The target was methylmalonyl-CoA epimerase from Acetobacteraceae.

Target sequence: MRVTRLHHVAIAVTDSAPLEALLGDAFALGTPHRESRAALDIAVFHAGDSAIEVLRPTGPGSSVPAFIAEKGEGLFHICLEVDDLDTAIADLAAKGLRLRAGSPMPGHAGTRVAFLDTATTGGVLFELLEQPRGA

Starting minibinder sequence: MTDAEANKKLEKLMMTMSDEEIDRLFELGFEYANNPTPENLKKLRDYFASFGVTDEELIAYFIKIMKLPGPPYSYSLGNLSKYNQ

Modelled complex:
């Protein structure tokens, strides 16, 4: 397997305005790309070839409210882009790193994703992301 | 069927769905997991049925993963090159 880049860091917050002002204005990352889906308002700030994704829940239809209630606001997960997800899963399994139940799964825009079991990654939630073929 | 087999079937189904349909499926799943009423279960089952899926083992697997801590799928935008670095 090969990690091709740090794809994004995801941050979960209940009020995104202070963090968006910090990222967009104070750190000069500019105007984010915005989407609303999966009961989330999502603001994406580019930082070089990577992104910071700010996730604000708008209802109970995602895992983000439960994460915030249990772990607090802040760092949610780190996403690494890989060249081949199935190969990455096999290579990591050989090294004792396991998937969470429910992975792999389709992501948005034709991607495939997998989340690692935090018991095998030192408590940090890692996402692996494969781009659609021909992208 | 095993969890690995169930996950593969679920992934295959979801590959035929639009992003909006996948978002709705997970919204219904989390609504049931957070508030397990007969009404919320019926909404979820009816939505699976709208894709021709009545396999109770597959639906039970989906409910199982909705109840696990942490995110079950990506909220990622996917291809960052669309946003011009």
């Amino acid at each position: 397997m090969r990690v091709t880049r740090l794809h994004h860091v995801a941050i979960a917050v209940t009020d995104s305005a202070p963090l968006e002002a910090l990222l967009g204005d104070a750190f000069a990352l500019g105007t984010p790309h915005r989407e609303s889906r999966a009961a989330l308002d999502i603001a994406v700030f580019h930082a070089g070839d990577s992104a910071i994704e700010v996730l604000r829940p708008t209802g109970p239809g995602s895992s983000v409210p439960a994460f915030i209630a249990e772990k607090g606001e802040g760092l949610f997960h780190i996403c690494l882009e890989v060249d081949d997800l199935d190969t990455a899963i096999a290579d990591l399994a050989a090294k004792g790193l396991r998937l969470r139940a429910g992975s792999p799964m389709p992501g948005h825009a034709g991607t495939r994703v997998a989340f690692l079991d935090t018991a095998t990654t030192g408590g940090v939630l890692f996402e692996l992301l494969e781009q659609p073929r021909g992208a | 069927m095993t969890d690995a087999e169930a996950n593969k079937k679920l992934e295959k189904l979801m590959m035929t769905m639009s992003d909006e349909e996948i978002d709705r499926l997970f919204e219904l799943g989390f609504e049931y997991a957070n508030n397990p009423t007969p009404e919320n279960l019926k909404k979820l089952r009816d939505y699976f049925a709208s894709f021709g899926v009545t396999d109770e083992e597959l639906i039970a697997y989906f409910i199982k993963i909705m109840k696990l801590p942490g995110p079950p799928y990506s909220y990622s935008l996917g291809n960052l090159s669309k946003y011009n670095q």

All structures and outcomes were computed from models of the binding interface, and none was measured.

## Design 1

The mutation p.Ile22Arg replaced a residue in binder helix 2 that had no consistent target contact. The calculation favored the design, which became the running best. Arg22 lay against target Pro106 and hydrogen-bonded to the backbone of target Gly107, probably because its longer, polar side chain could reach that loop.

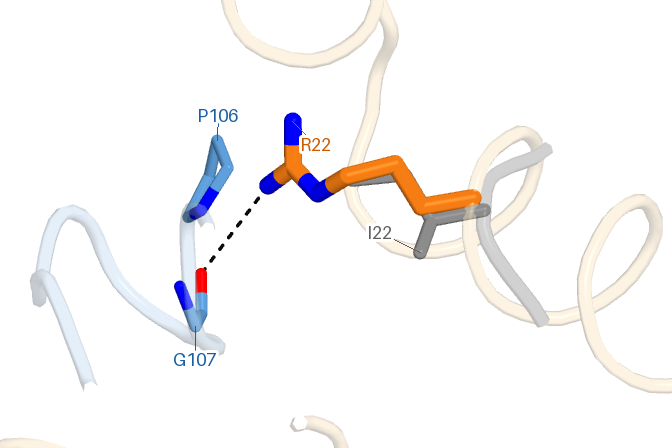
Close-up of p.Ile22Arg, with the old side chain in gray, the new one in orange and target Pro106 and Gly107 in blue. Dashes in these pictures mark polar contacts in a single prediction; a bond that most other predictions lack is treated as absent in the text.

## Design 2

In the binder's C-terminal loop, p.Asn79Leu altered a residue that grazed target Ala109 and Gln131. The calculation showed no preference, and the running best stood. Leu79 met target His33, but neighboring residues both gained and lost contacts, which may have evened out.

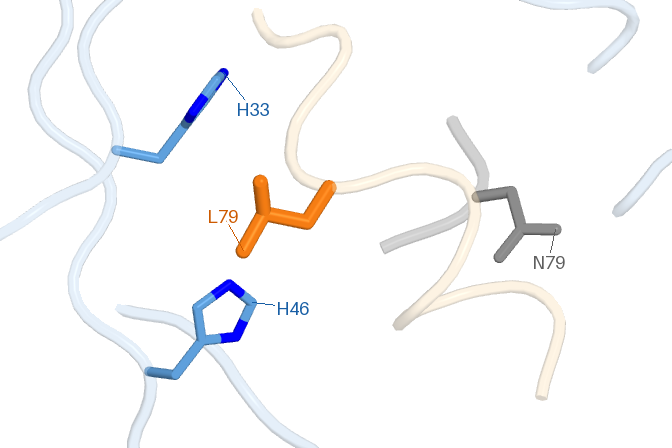
p.Asn79Leu with target His33 and His46, the old binder overlaid on the new pose.

## Design 3

This design combined p.Asn34Gln in helix 2 with p.Lys82Arg in the loop. Asn34 had hydrogen-bonded to the backbone of target Pro60, while Lys82 only brushed target Ala109. The pair was neither favored nor disfavored and was dropped. Gln34 bonded to the target Ser62 backbone instead, apparently an even trade, and Arg82 found no lasting partner.

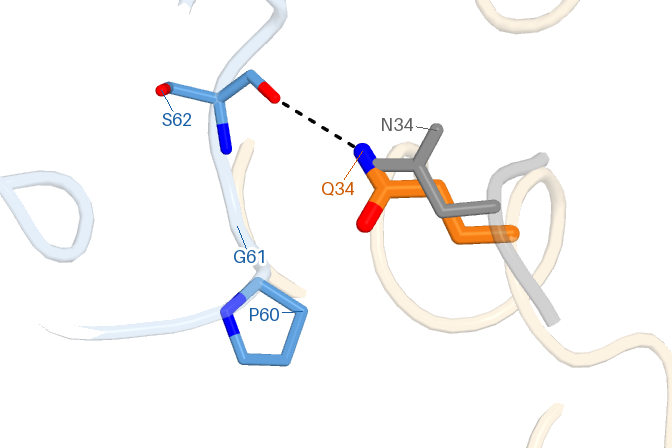
p.Asn34Gln with target Pro60, Gly61 and Ser62.

## Design 4

The loop mutation p.Pro72Ser removed a proline in marginal contact with target Gly102, Ser103, Met105 and Phe115. Favored by the calculation, this design became the running best. Ser72 also made only faint contacts, so these did not explain the gain. A more flexible backbone may have helped binder Tyr73 and Leu77 settle against target His108 and His33, respectively.

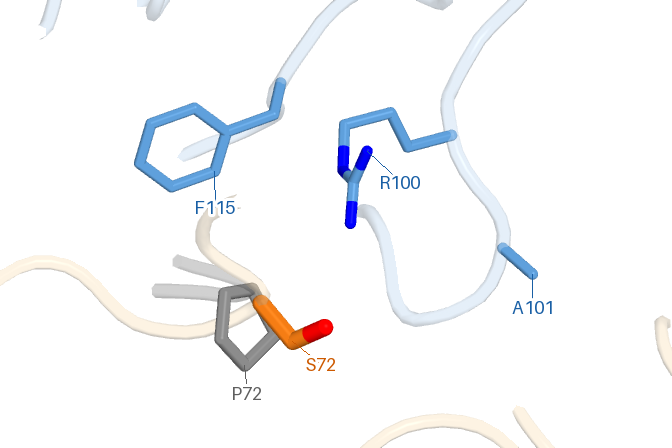
p.Pro72Ser with target Arg100, Ala101 and Phe115.

## Design 5

Here p.Arg22Ile accompanied p.Leu80Val. Arg22 had engaged target Pro106 and Gly107, and the loop residue Leu80 had rested on target His7, His46, Ser50 and Ala51. The calculation disfavored the pair, and it was discarded. Ile22 lost the hydrogen bond, and the shorter Val80 reached only target His46 and Ala51. Design 1 suggested that the reversion was costly, leaving valine's share uncertain.

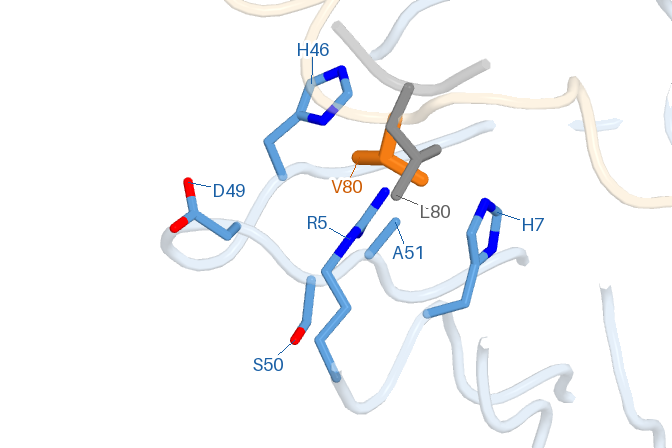
p.Leu80Val with target His7, His46, Ser50 and Ala51.

## Design 6

The mutations were p.Asp19Glu in helix 2 and p.Leu68Asp in the loop. Asp19 had contacted target His108 and the Ala109 backbone, and Leu68 had touched target Ala101. This combination was disfavored and set aside. Glu19 and Asp68 formed salt bridges with target Arg37 and Arg100, respectively, but binder Asp23 lost target His108 and binder Gly70 lost its bond to target Arg100. Those losses may have outweighed the new charge pairs.

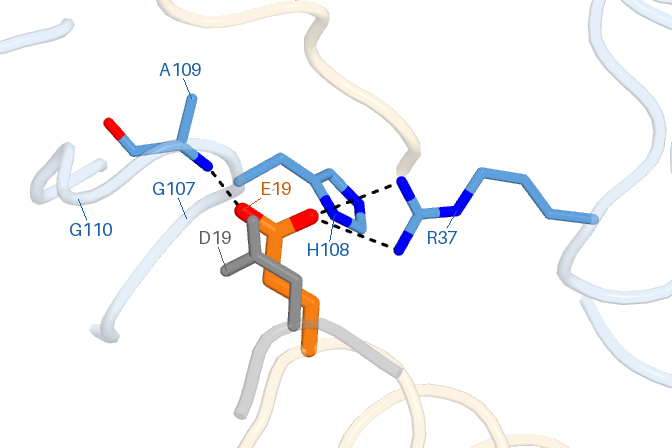
p.Asp19Glu with target Arg37, His108 and Ala109.

## Design 7

In helix 1, p.Glu11Ile replaced a residue that ran along target Pro104, Met105 and Pro106 and formed a salt bridge with target Arg112. The computed outcome was essentially unchanged, as was the running best. Ile11 retained only target Pro104, while binder Phe26 picked up target Met105. The salt bridge thus appeared dispensable.

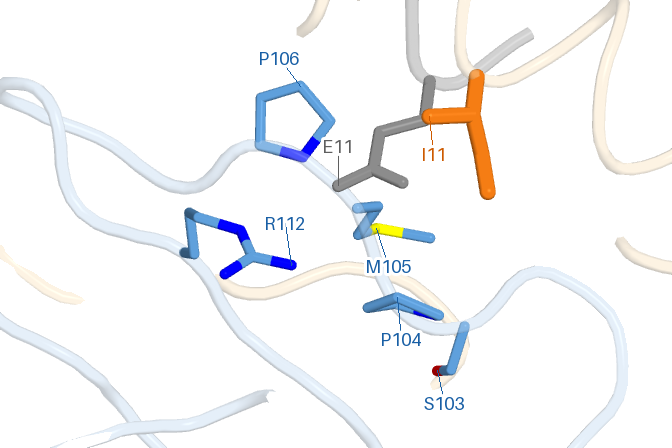
p.Glu11Ile with target Pro104, Met105, Pro106 and Arg112.

## Design 8

The helix 2 mutation p.Asp23Gln changed a residue that had salt-bridged target Arg37 and hydrogen-bonded to target His108. It was disfavored by the calculation and not retained. Gln23 leaned on target Arg37 and Ala38 but made neither polar interaction, suggesting that a short carboxylate suited the space between the arginine and histidine.

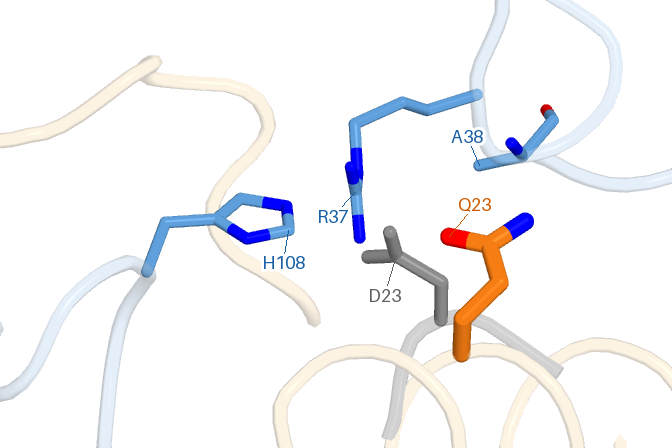
p.Asp23Gln with target Arg37, Ala38 and His108.

## Design 9

This design paired p.Met14Ala in helix 1 with p.Tyr73Phe in the loop. Met14 had covered target Met105 and Pro106, and Tyr73 had lain against target His108. The calculation rated it level with the running best, which was kept. Ala14 still touched target Pro106 and Phe73 retained target His108, so neither the long methionine nor the tyrosine hydroxyl seemed essential.

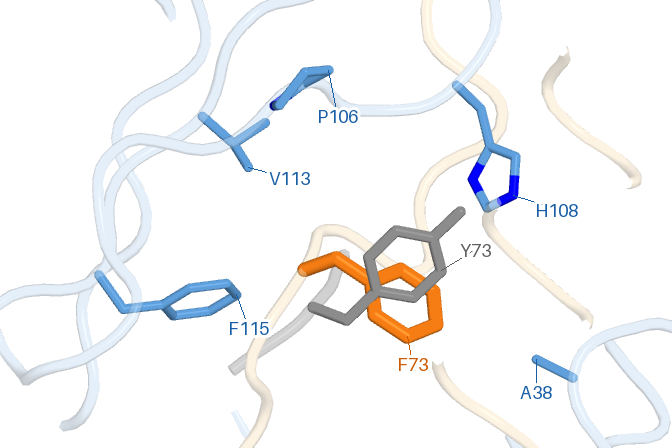
p.Tyr73Phe with target Pro106, His108 and Phe115.

## Design 10

The mutations p.Arg22Lys and p.Pro69Lys affected the helix 2 contact with target Pro106 and Gly107 and a loop backbone bond to target Arg100. They made no appreciable difference to the calculation and were not carried forward. Both hydrogen bonds survived, although Lys22 lost target Pro106. Lysine could apparently act as the long donor at position 22, while the bond at position 69 needed only the backbone.

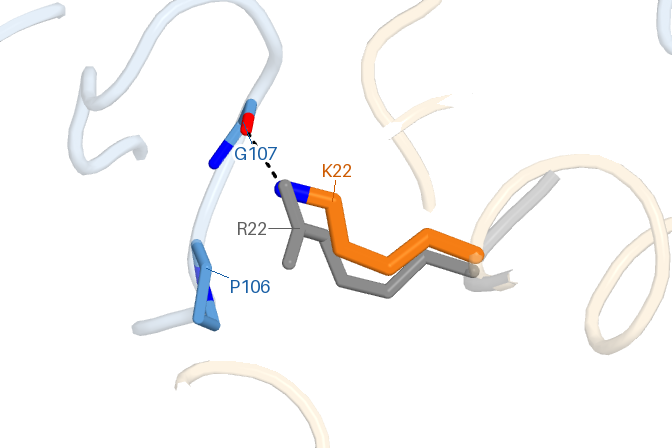
p.Arg22Lys with target Pro106 and Gly107.

## Design 11

Before p.Ser76Lys, this loop serine had hydrogen-bonded to target Glu53 and, through its backbone, to target His108. The calculation disfavored the mutation, so Ser76 stayed. Despite a charge complementary to the target glutamate, Lys76 held no stable contact, and binder Tyr75, Leu80 and Tyr83 each lost an interaction. The long side chain probably did not fit and displaced the loop.

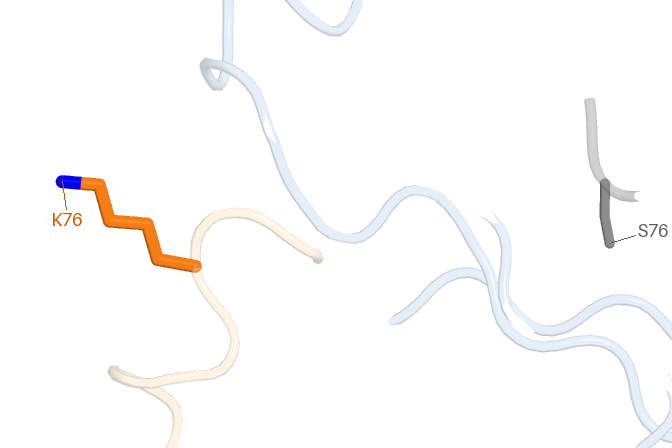
p.Ser76Lys, with the old binder overlaid on the new pose and no target residue close enough to draw.

## Design 12

The mutation p.Asp19Gln revisited the helix 2 residue that touched target His108 and bonded to the target Ala109 backbone. This design was disfavored, leaving the running best in place. Gln19 hydrogen-bonded to target His108 but gave up target Ala109, and binder Asp23 and Tyr73 both lost the histidine. As with glutamate in design 6, a longer side chain appeared to disrupt the arrangement around target His108.

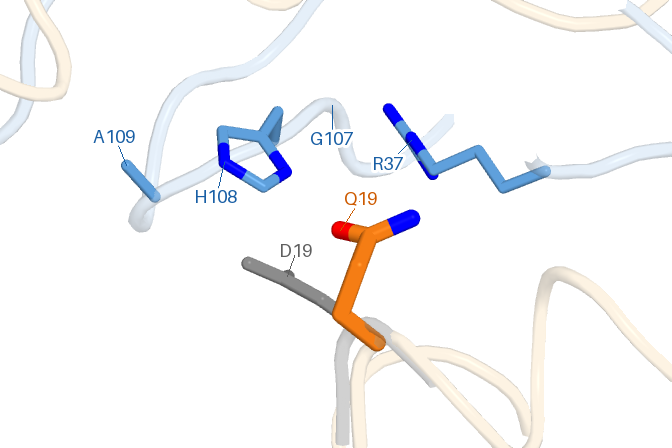
p.Asp19Gln with target Arg37, His108 and Ala109.

## Design 13

This design joined p.Glu11Lys in helix 1 to p.Glu27Trp in helix 2. Glu11 had contacted target Pro104 through Pro106 and Arg112, and Glu27 had touched target Gly61. The pair was disfavored by the calculation and abandoned. Trp27 added target Ala38, whereas Lys11 kept only target Pro104, and binder Asn7 lost its bonds to the target backbone. Repulsion from target Arg112 was plausible, since uncharged isoleucine had been tolerated, but the tryptophan could also have contributed.

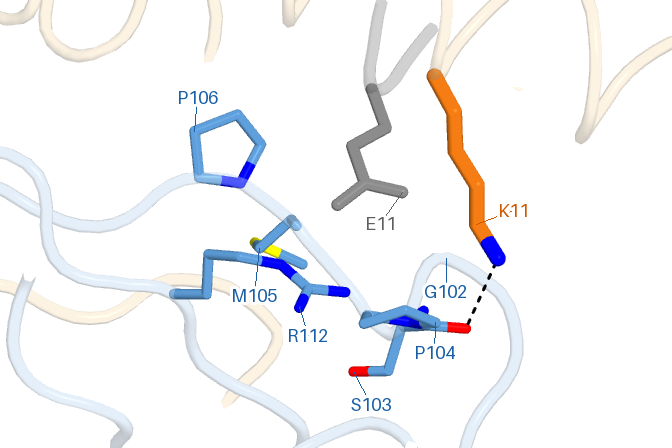
p.Glu11Lys with target Pro104, Met105, Pro106 and Arg112.

## Design 14

In the loop, p.Pro71Leu replaced a proline nestled against target Phe76, Phe115 and Leu125, with its backbone bonded to target Arg100. The calculation disfavored it, and the proline was kept. Leu71 contacted only target Arg100, without the hydrogen bond. The compact, rigid ring probably fitted this hydrophobic patch in a way that leucine could not.

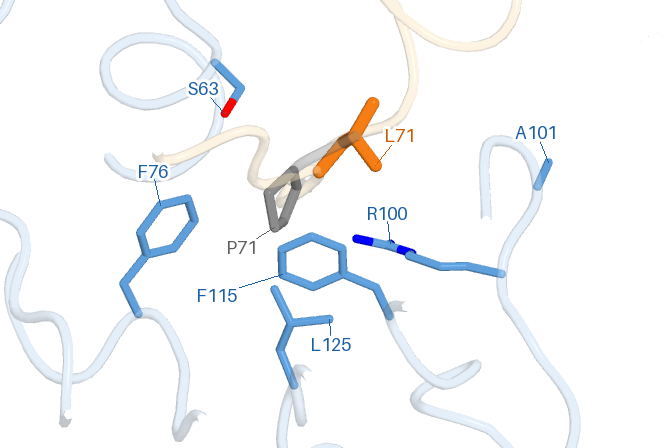
p.Pro71Leu with target Phe76, Arg100, Phe115 and Leu125.

## Design 15

The mutations p.Met14Val and p.Leu80Ile were made together. Met14 had sat on target Met105 and Pro106, and Leu80 on target His7, His46, Ser50 and Ala51. The design was favored by the calculation and became the running best. Val14 preserved both contacts, while Ile80 added target Arg5 and engaged target His46 through a backbone hydrogen bond. Binder Ser81 and Asn84 gained bonds to target Arg5 and Gly48, respectively, and binder Phe26 reached target Met105. Better seating of the tail was a possible cause, although neither mutation was tested alone.

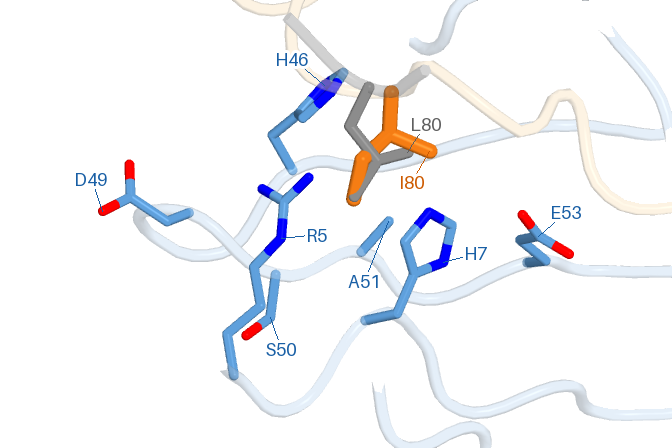
p.Leu80Ile with target Arg5, His7, His46, Ser50 and Ala51.

## Design 16

The loop mutation p.Leu68Met changed a residue that now only skimmed target Arg100 and Ala101. The calculation was indifferent, and the running best was retained. Met68 rested on target Ala101, but binder Met15 lost target Pro106, perhaps offsetting that small addition.

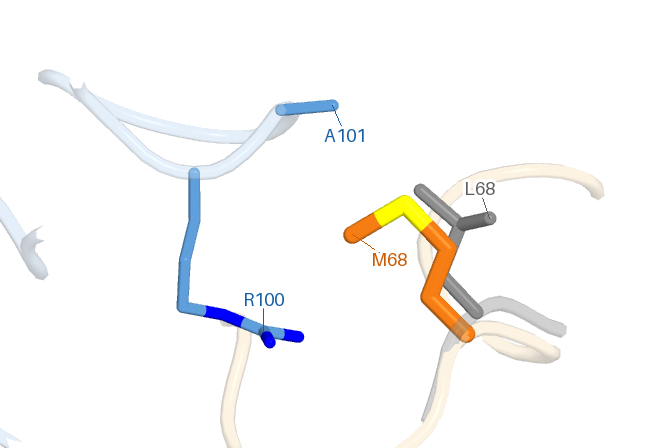
p.Leu68Met with target Arg100 and Ala101.

## Design 17

With p.Ser76Gly, the loop lost the hydroxyl that had bonded to target Glu53, at a residue whose backbone also engaged target His108. Neither favored nor disfavored, the mutation was not adopted. Gly76 made backbone hydrogen bonds to target Arg37 and His108. Together with the lysine result, this suggested that small size mattered more than the bond to target Glu53.

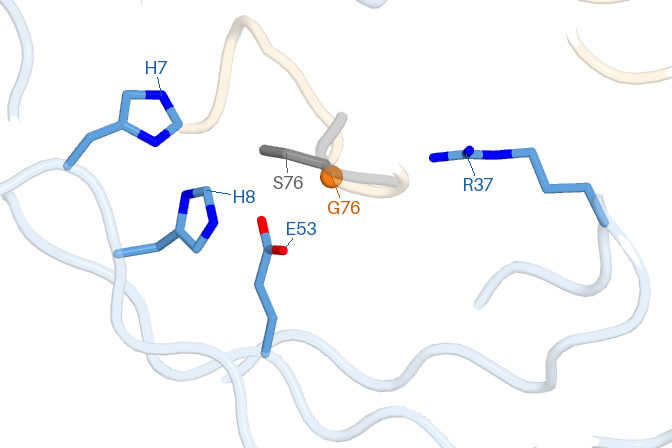
p.Ser76Gly with target His7, His8, Arg37 and Glu53.

## Design 18

In helix 4, p.Lys64Phe replaced a residue with no persistent target contact. The computed outcome was about the same, and the running best held. Phe64 just reached target Ala101, probably too distant for its ring to bury much surface.

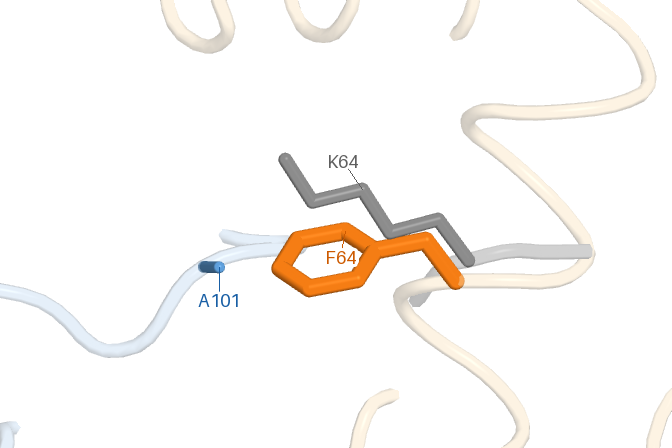
p.Lys64Phe with target Ala101.

## What the predictions favor

The overall best was design 15, which carried p.Met14Val, p.Ile22Arg, p.Pro72Ser and p.Leu80Ile. The calculation strongly favored it over the starting design and modeled its interface with confidence.

Final sequence: MTDAEANKKLEKLVMTMSDEERDRLFELGFEYANNPTPENLKKLRDYFASFGVTDEELIAYFIKIMKLPGPSYSYSLGNISKYNQ

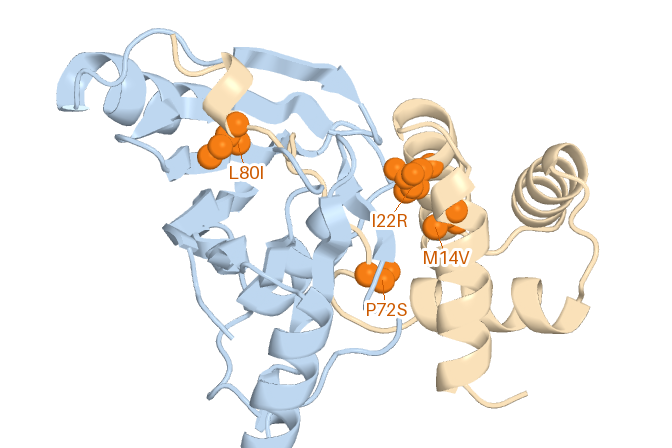
The final complex, with the target in pale blue, the binder in pale orange and side chains that differ from the start as orange spheres.

On the binder's helices, the predictions favored a long hydrogen-bond donor, arginine or lysine, at position 22 to reach the target Gly107 backbone. They favored short aspartates at positions 19 and 23 around target His108, with the latter also pairing with target Arg37. A modest hydrophobic side chain at position 14 sufficed against target Met105 and Pro106.

In the binder's loop, the predictions favored proline at position 71 against target Phe76, Phe115 and Leu125, serine over proline at 72, and a small residue at 76. Isoleucine at position 80, introduced alongside Val14, suited the target strand surface formed by Arg5, His7, His46, Ser50 and Ala51.

The changes to avoid were glutamine at binder position 19 or 23, leucine at 71, lysine at 76 and a return to isoleucine at 22. Lysine at 11, glutamate at 19, tryptophan at 27, aspartate at 68 and valine at 80 were less certain liabilities, having appeared only in disfavored pairs. Mutations at binder positions 64, 68 and 79 that added only a peripheral hydrophobic contact brought no predicted gain.